A lone tyrosine sits among the residues of a helical site on the target, a ferritin family protein from Spirochaetota. The site mixes hydrophobic side chains with charged ones, chiefly lysines and glutamates.

Target sequence: MDIKEVIKTAMRSELEGKELYKAIAEKTDDEKAKGIFFSMSQEEESHFQILQQILKHLIKKEEYNIENIQKKVDFENTESPIFSKEFKNRIKDKHYEMSALSIAIKLEYDSFEFYSKAEKETKDKGLKQFFHYLSEWEKTHYDNLNKQMKFLEDDYFVQNQFTPF

The starting design was a 79-residue minibinder with two helices: EEEEEEEDEVELSLAKITAKALLIAIIALIAKKENSGDDDDDEDEEEEFLLEVLEEAFERQMKKIMRIMRRMRRRRRRR

All structures and binding outcomes described here were predicted computationally rather than measured.

## Round 1: E7H, R60H

On the binder's first helix, E7 touched target I103 and paired with K106. On the second, R60 paired with target E16 but lay near R12. The variant was predicted to bind better and became the running best. H7 still touched I103, H60 hydrogen-bonded to E16, and binder A57 settled against R12 and E16. Relieving repulsion between the arginines may have helped.

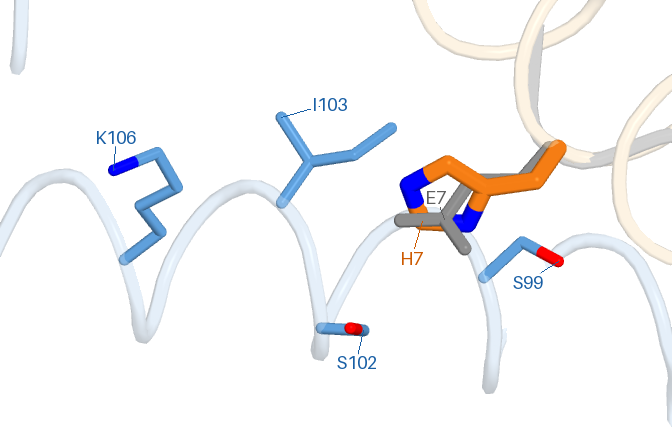
E7H near target I103 and K106, with the old side chain gray, the new one orange and target residues blue. Here and below, any dashes link polar atoms that lie close in one sampled model; the text follows the consensus of the predictions, so the two can differ.

## Round 2: E6I, A31Q

Neither first-helix residue had a lasting contact with the target. The prediction was essentially unchanged, so both substitutions were dropped. I6 only grazed target S99, and Q31 found no partner.

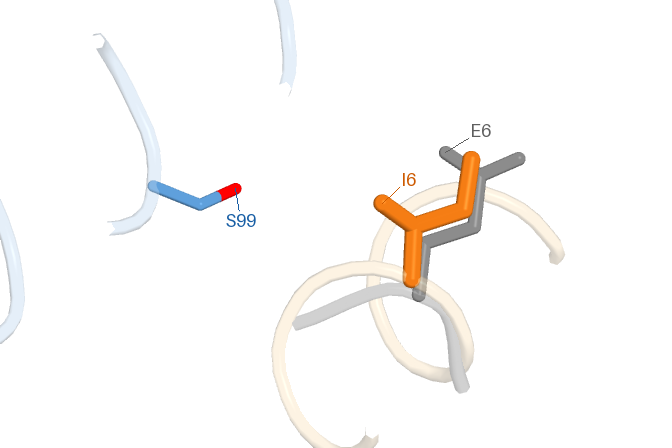
E6I beside target S99.

## Round 3: F49R, E52R, A57P

Along the second helix, F49 lay against target K4, K8 and L55, E52 paired with K8, and A57 touched R12 and E16. The variant came out far behind in the prediction, with no reliable placement. Arginines facing lysines and a helix-breaking proline were all plausible causes.

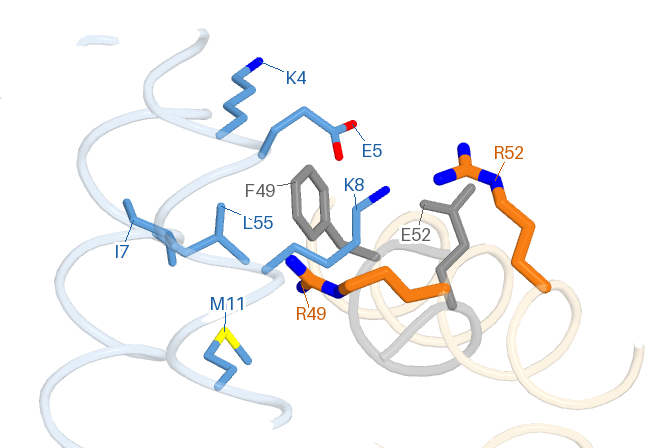
F49R and E52R overlaid on the earlier pose, near target K4, K8 and L55.

## Round 4: L14V, E52A, V53E

Binder L14 nestled among target L20, A23, I24 and A100. Binder E52 paired with target K8, and V53 rested on K8, M11 and R12. The calculation strongly disfavored the substitutions and left the binding mode uncertain. A smaller hydrophobic side chain, a lost salt bridge or a partly buried charge could each have contributed.

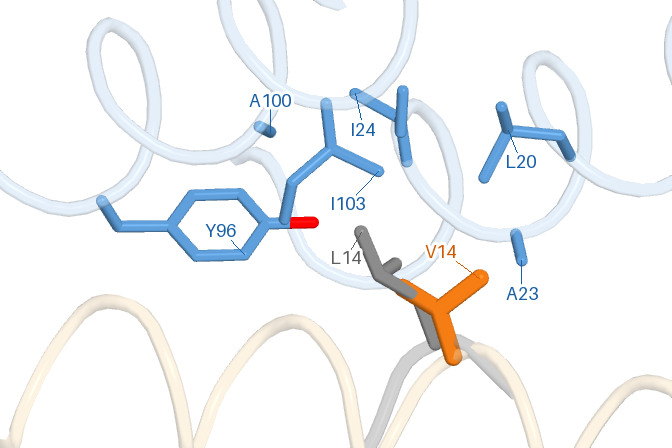
L14V overlaid on the earlier pose, among target L20, A23, I24 and A100.

## Round 5: A25Q, E56N, A57T

Binder A25 had no stable partner, E56 brushed target K8 and R12, and A57 met R12 and E16. This variant drew level in silico and was not kept. Q25 hydrogen-bonded to target E19 and T57 added target L15, but binder E52 neared the like-charged target E5, perhaps offsetting those gains.

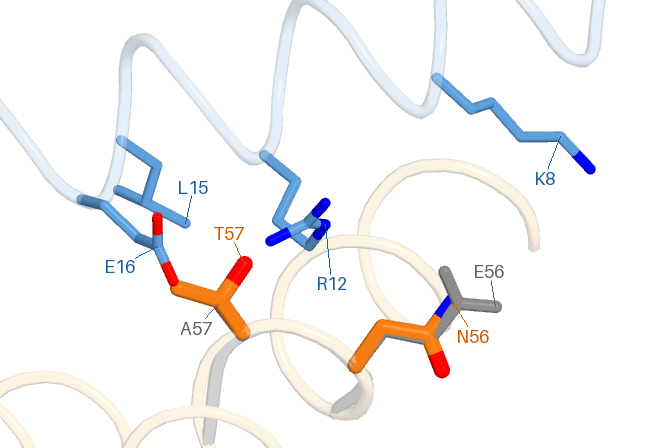
A57T and E56N near target K8, R12, L15 and E16.

## Round 6: L54R, E56L

Binder L54 leaned on target L15, while E56 skimmed K8 and R12. The pair was predicted to diminish binding sharply. The binder shifted, and neither new residue held a contact, possibly because arginine was a poor partner for the target's leucine.

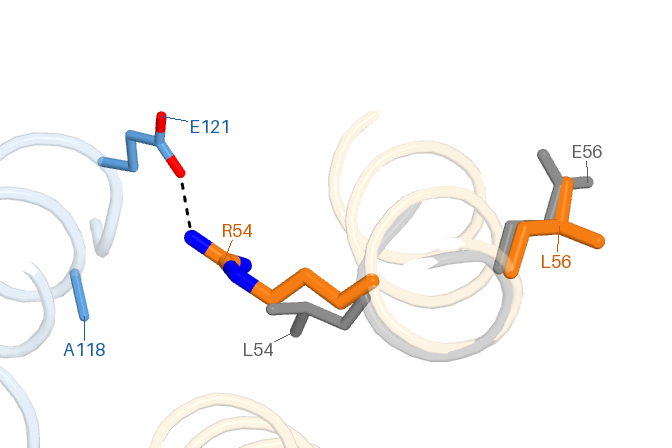
L54R and E56L with target A118 and E121, the old binder overlaid on the new pose.

## Round 7: L14F, E46A

Binder L14 occupied the hydrophobic patch around target L20, and E46 lay along target K56 and I59. The variant underperformed badly in silico. F14 additionally reached target Y96 and I103, while A46 lost I59. These contacts did not readily explain so large a drop.

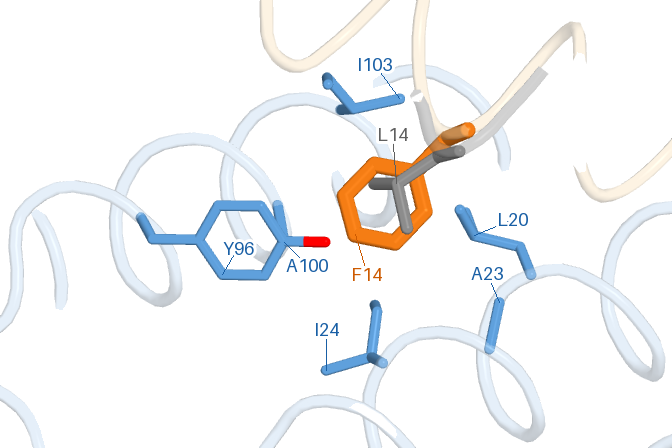
L14F among target L20, I24, Y96 and I103.

## Round 8: E11I, F49W, H60K

Binder E11 touched target I103, F49 sat against K4, K8 and L55, and H60 hydrogen-bonded to E16. Predicted binding was far worse, and no convincing complex emerged. Tryptophan may have been too bulky, though its effect was not isolated.

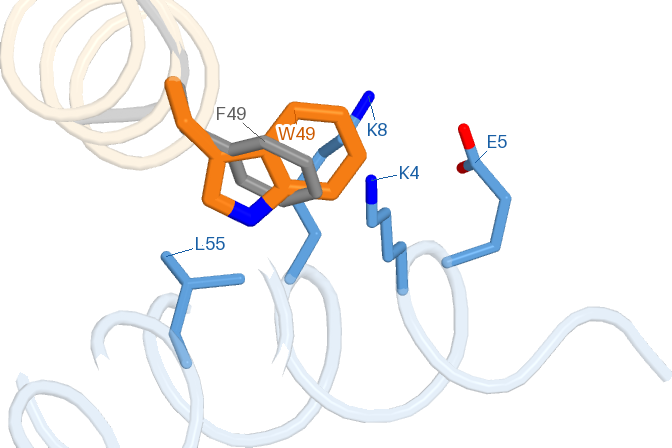
F49W overlaid on the earlier pose, near target K4, K8 and L55.

## Round 9: S13Y, F49R

Binder S13 just reached target K27, while F49 covered L55 and the nearby lysines. The calculation heavily disfavored this pair and could not place the binder reliably. As in round 3, a positive charge replacing the aromatic ring beside those lysines was a likely culprit.

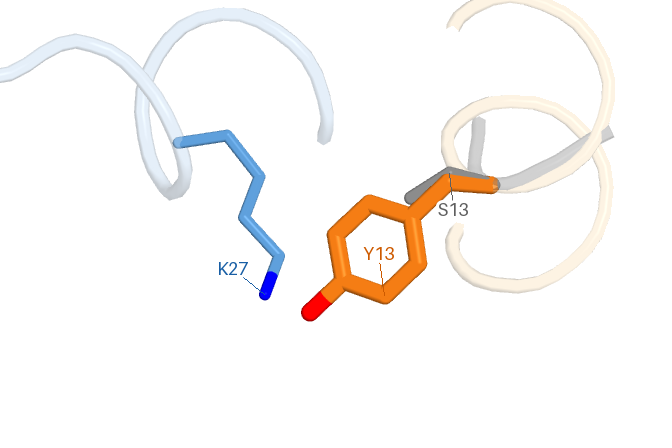
S13Y overlaid on the earlier pose, beside target K27.

## Round 10: E46H, Q61E

Binder E46 rested on target K56 and I59, and Q61 lightly touched target E16. The variant fell far behind in the prediction. The binder moved, with H46 meeting target Q52 and K56 and E61 lying near E16. Repulsion between the glutamates, or removing an acid beside K56, could account for this.

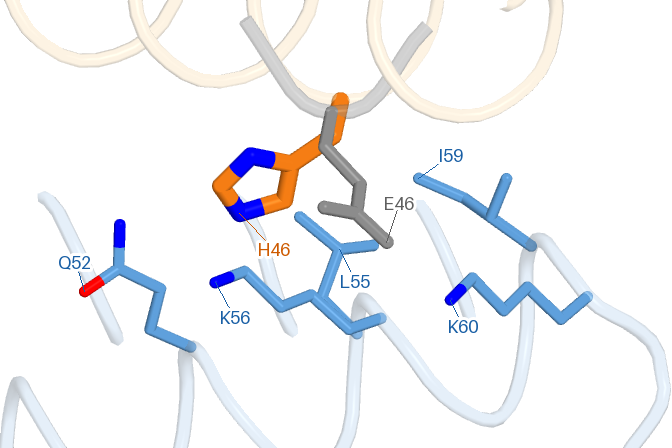
E46H near target Q52, K56 and I59.

## Round 11: H7M, V53D

Binder H7 contacted target I103, and V53 was tucked against K8, M11 and R12. The design was predicted to bind much worse, with no dependable pose. Despite the positive charges nearby, aspartate probably could not replace valine's nonpolar packing.

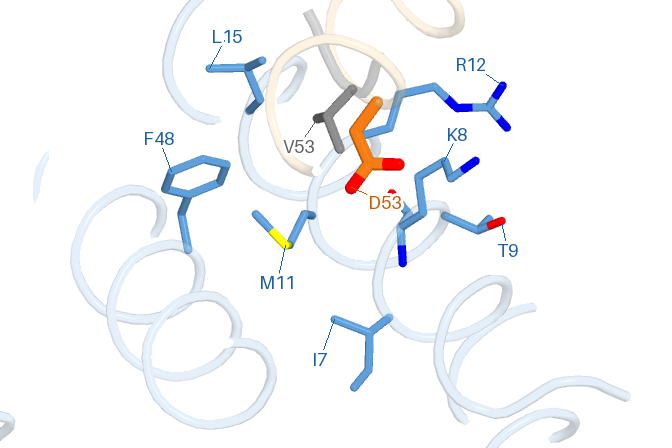
V53D overlaid on the earlier pose, near target K8, M11 and R12.

## Round 12: V10M, V53Q

Binder V10 fitted against target Y96, S99 and A100, and V53 against the patch around target M11. In silico, the pair underperformed severely, leaving the placement unresolved. Every polar replacement of V53 had now accompanied a large loss, suggesting a need for a nonpolar side chain, although none was tested alone.

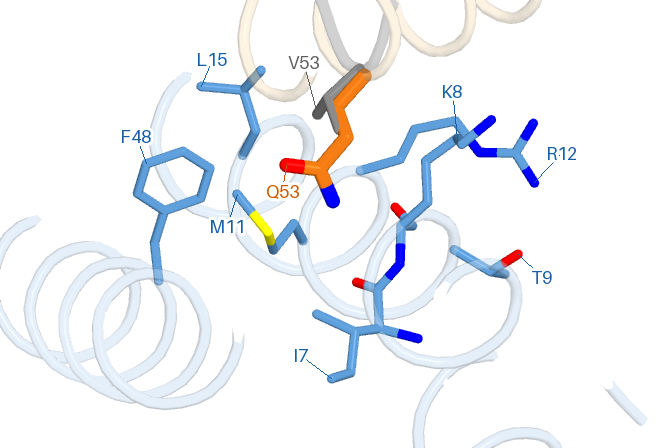
V53Q overlaid on the earlier pose, near target K8, M11 and R12.

## Round 13: H60N, Q61K

Binder H60 hydrogen-bonded to target E16, which Q61 only brushed. The calculation disfavored the change. K61 formed a salt bridge with E16, but N60 and binder A57 lost touch with it, so the new charge pair apparently did not repay the lost contacts.

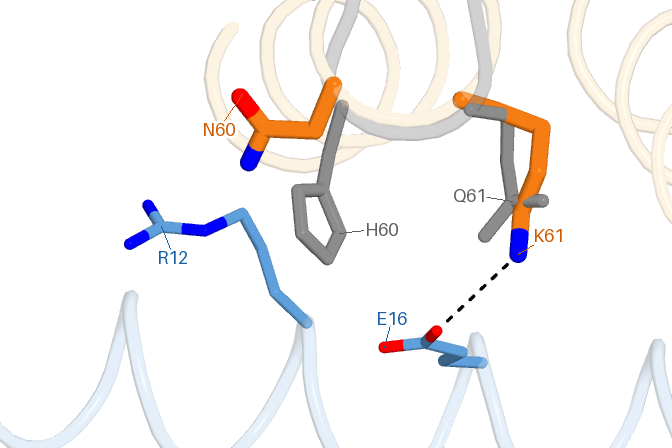
H60N and Q61K near target R12 and E16.

## Round 14: E11D, E45A

Binder E11 lay on target I103, while E45 paired with target K4 and touched I59. These substitutions were predicted to diminish binding. Both new residues kept their isoleucine contacts, leaving the lost K4 salt bridge as the likeliest explanation.

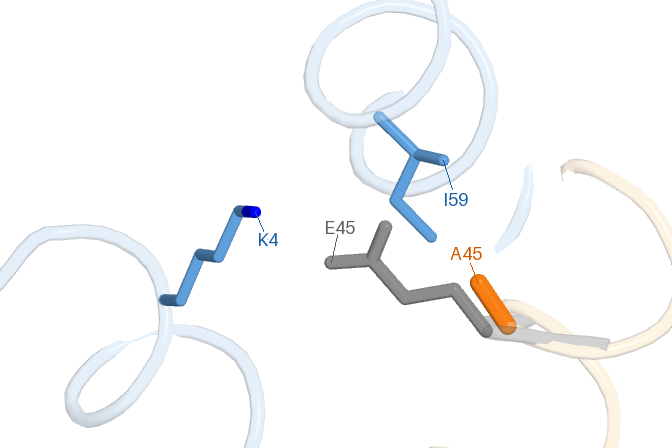
E45A near target K4 and I59.

## Round 15: E1S, A25Q, A57T

Neither E1, at the binder's tip, nor A25 engaged the target steadily, while A57 touched target R12 and E16. The variant came out ahead in the prediction and became the running best. Q25 hydrogen-bonded to target E19, which binder L22 now also touched, and T57 lay against target L15 and E16. Binder H60 released E16, while Q61 gained a hydrogen bond and K64 a salt bridge to it. Fuller engagement of these glutamates probably helped. Round 5 shared A25Q and A57T, so retaining E56 or adding E1S apparently mattered too.

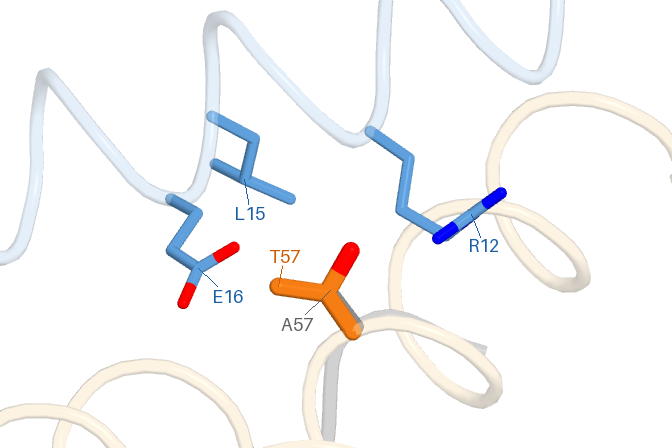
A57T near target R12, L15 and E16.

## Round 16: T18V, K64I

Binder T18 touched target E19, and K64 paired with target E16. The calculation showed no clear preference, so the running best stood. V18 kept its contact and I64 had none, but binder H60 regained its hydrogen bond to E16, perhaps compensating.

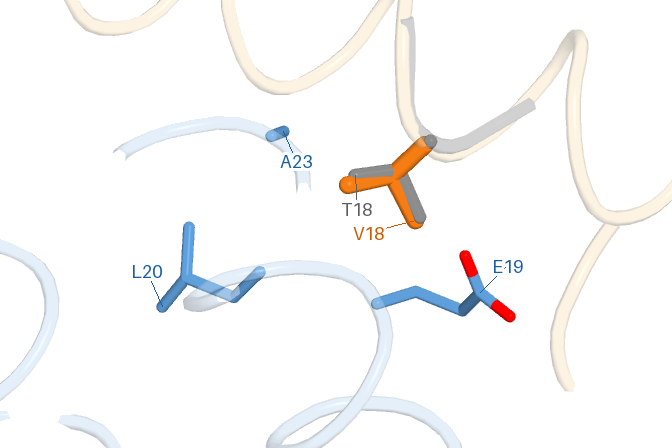
T18V near target E19, L20 and A23.

## Round 17: E6I, L22M, D42P

Binder E6 now hydrogen-bonded to target H95, L22 touched target L15 and E19, and D42 met target I59 and K60. The variant was predicted to bind worse. M22 kept its partners, but I6 made only glancing contacts and P42 disengaged. Salt bridges to target R12 and E16 also vanished, suggesting that proline may have disturbed the second helix.

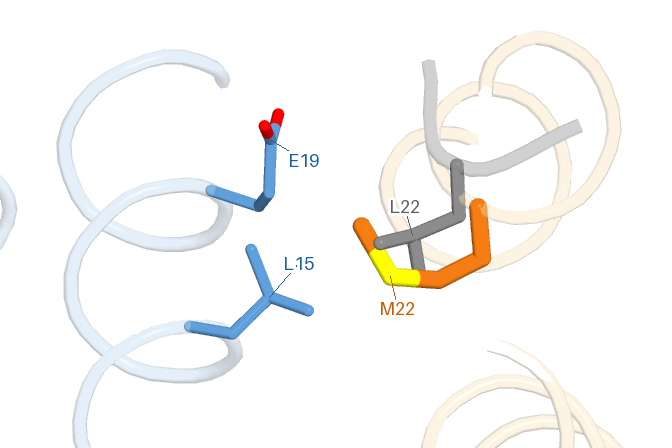
L22M near target L15 and E19.

## Round 18: E6I, E9A, R76A

Binder E6 hydrogen-bonded to target H95, whereas E9 and R76 had no persistent contacts. Predicted binding stayed about the same, and the variant was set aside. I6 still lay against H95, so the hydrogen bond seemed dispensable.

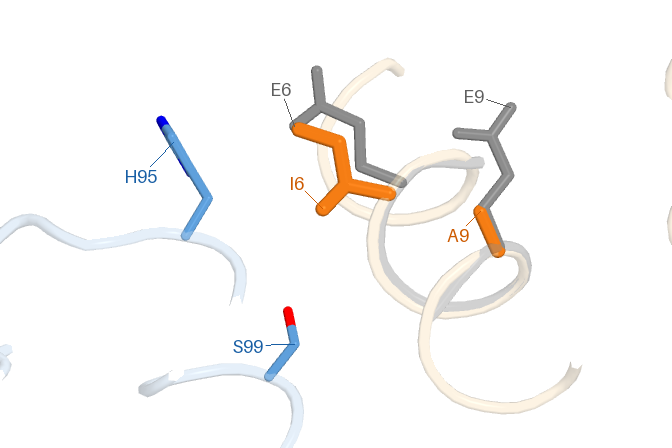
E6I and E9A near target H95 and S99.

## What the predictions favor

The overall best design came from round 15 and outperformed the start in silico, with a confidently modelled interface. It carried E1S, E7H, A25Q, A57T and R60H.

Final sequence: SEEEEEHDEVELSLAKITAKALLIQIIALIAKKENSGDDDDDEDEEEEFLLEVLEETFEHQMKKIMRIMRRMRRRRRRR

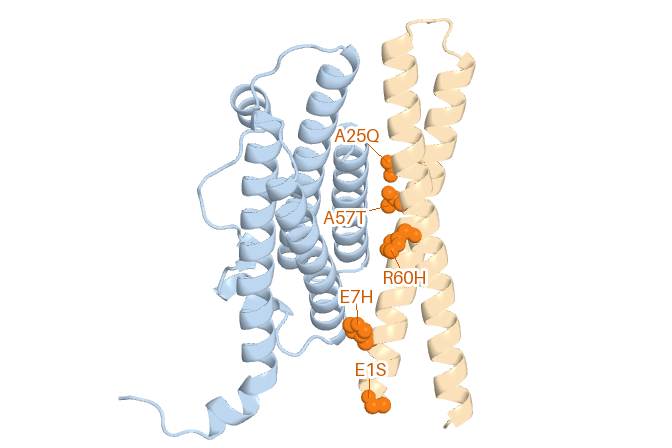
The final complex, with the target pale blue, the binder pale orange and side chains that differ from the start as orange spheres.

Because substitutions came in groups, preferences at single positions remain inferences. The predictions favored a hydrophobic core spanning both binder helices: compact V10 against target Y96, L14 against L20 and I24, aromatic F49 against L55, small nonpolar V53 against M11, and L54 against L15.

Around that core, they favored acidic binder residues at 42, 45, 46, 52 and 56, facing the target's lysines and R12. The target's glutamates suited polar or positive partners, with Q25 for E19, and T57, Q61 and K64 for E16. Changes to avoid included charge or added bulk in the core, polar residues at binder position 53, like charges beside target K8, R12 or E16, and proline in the second helix.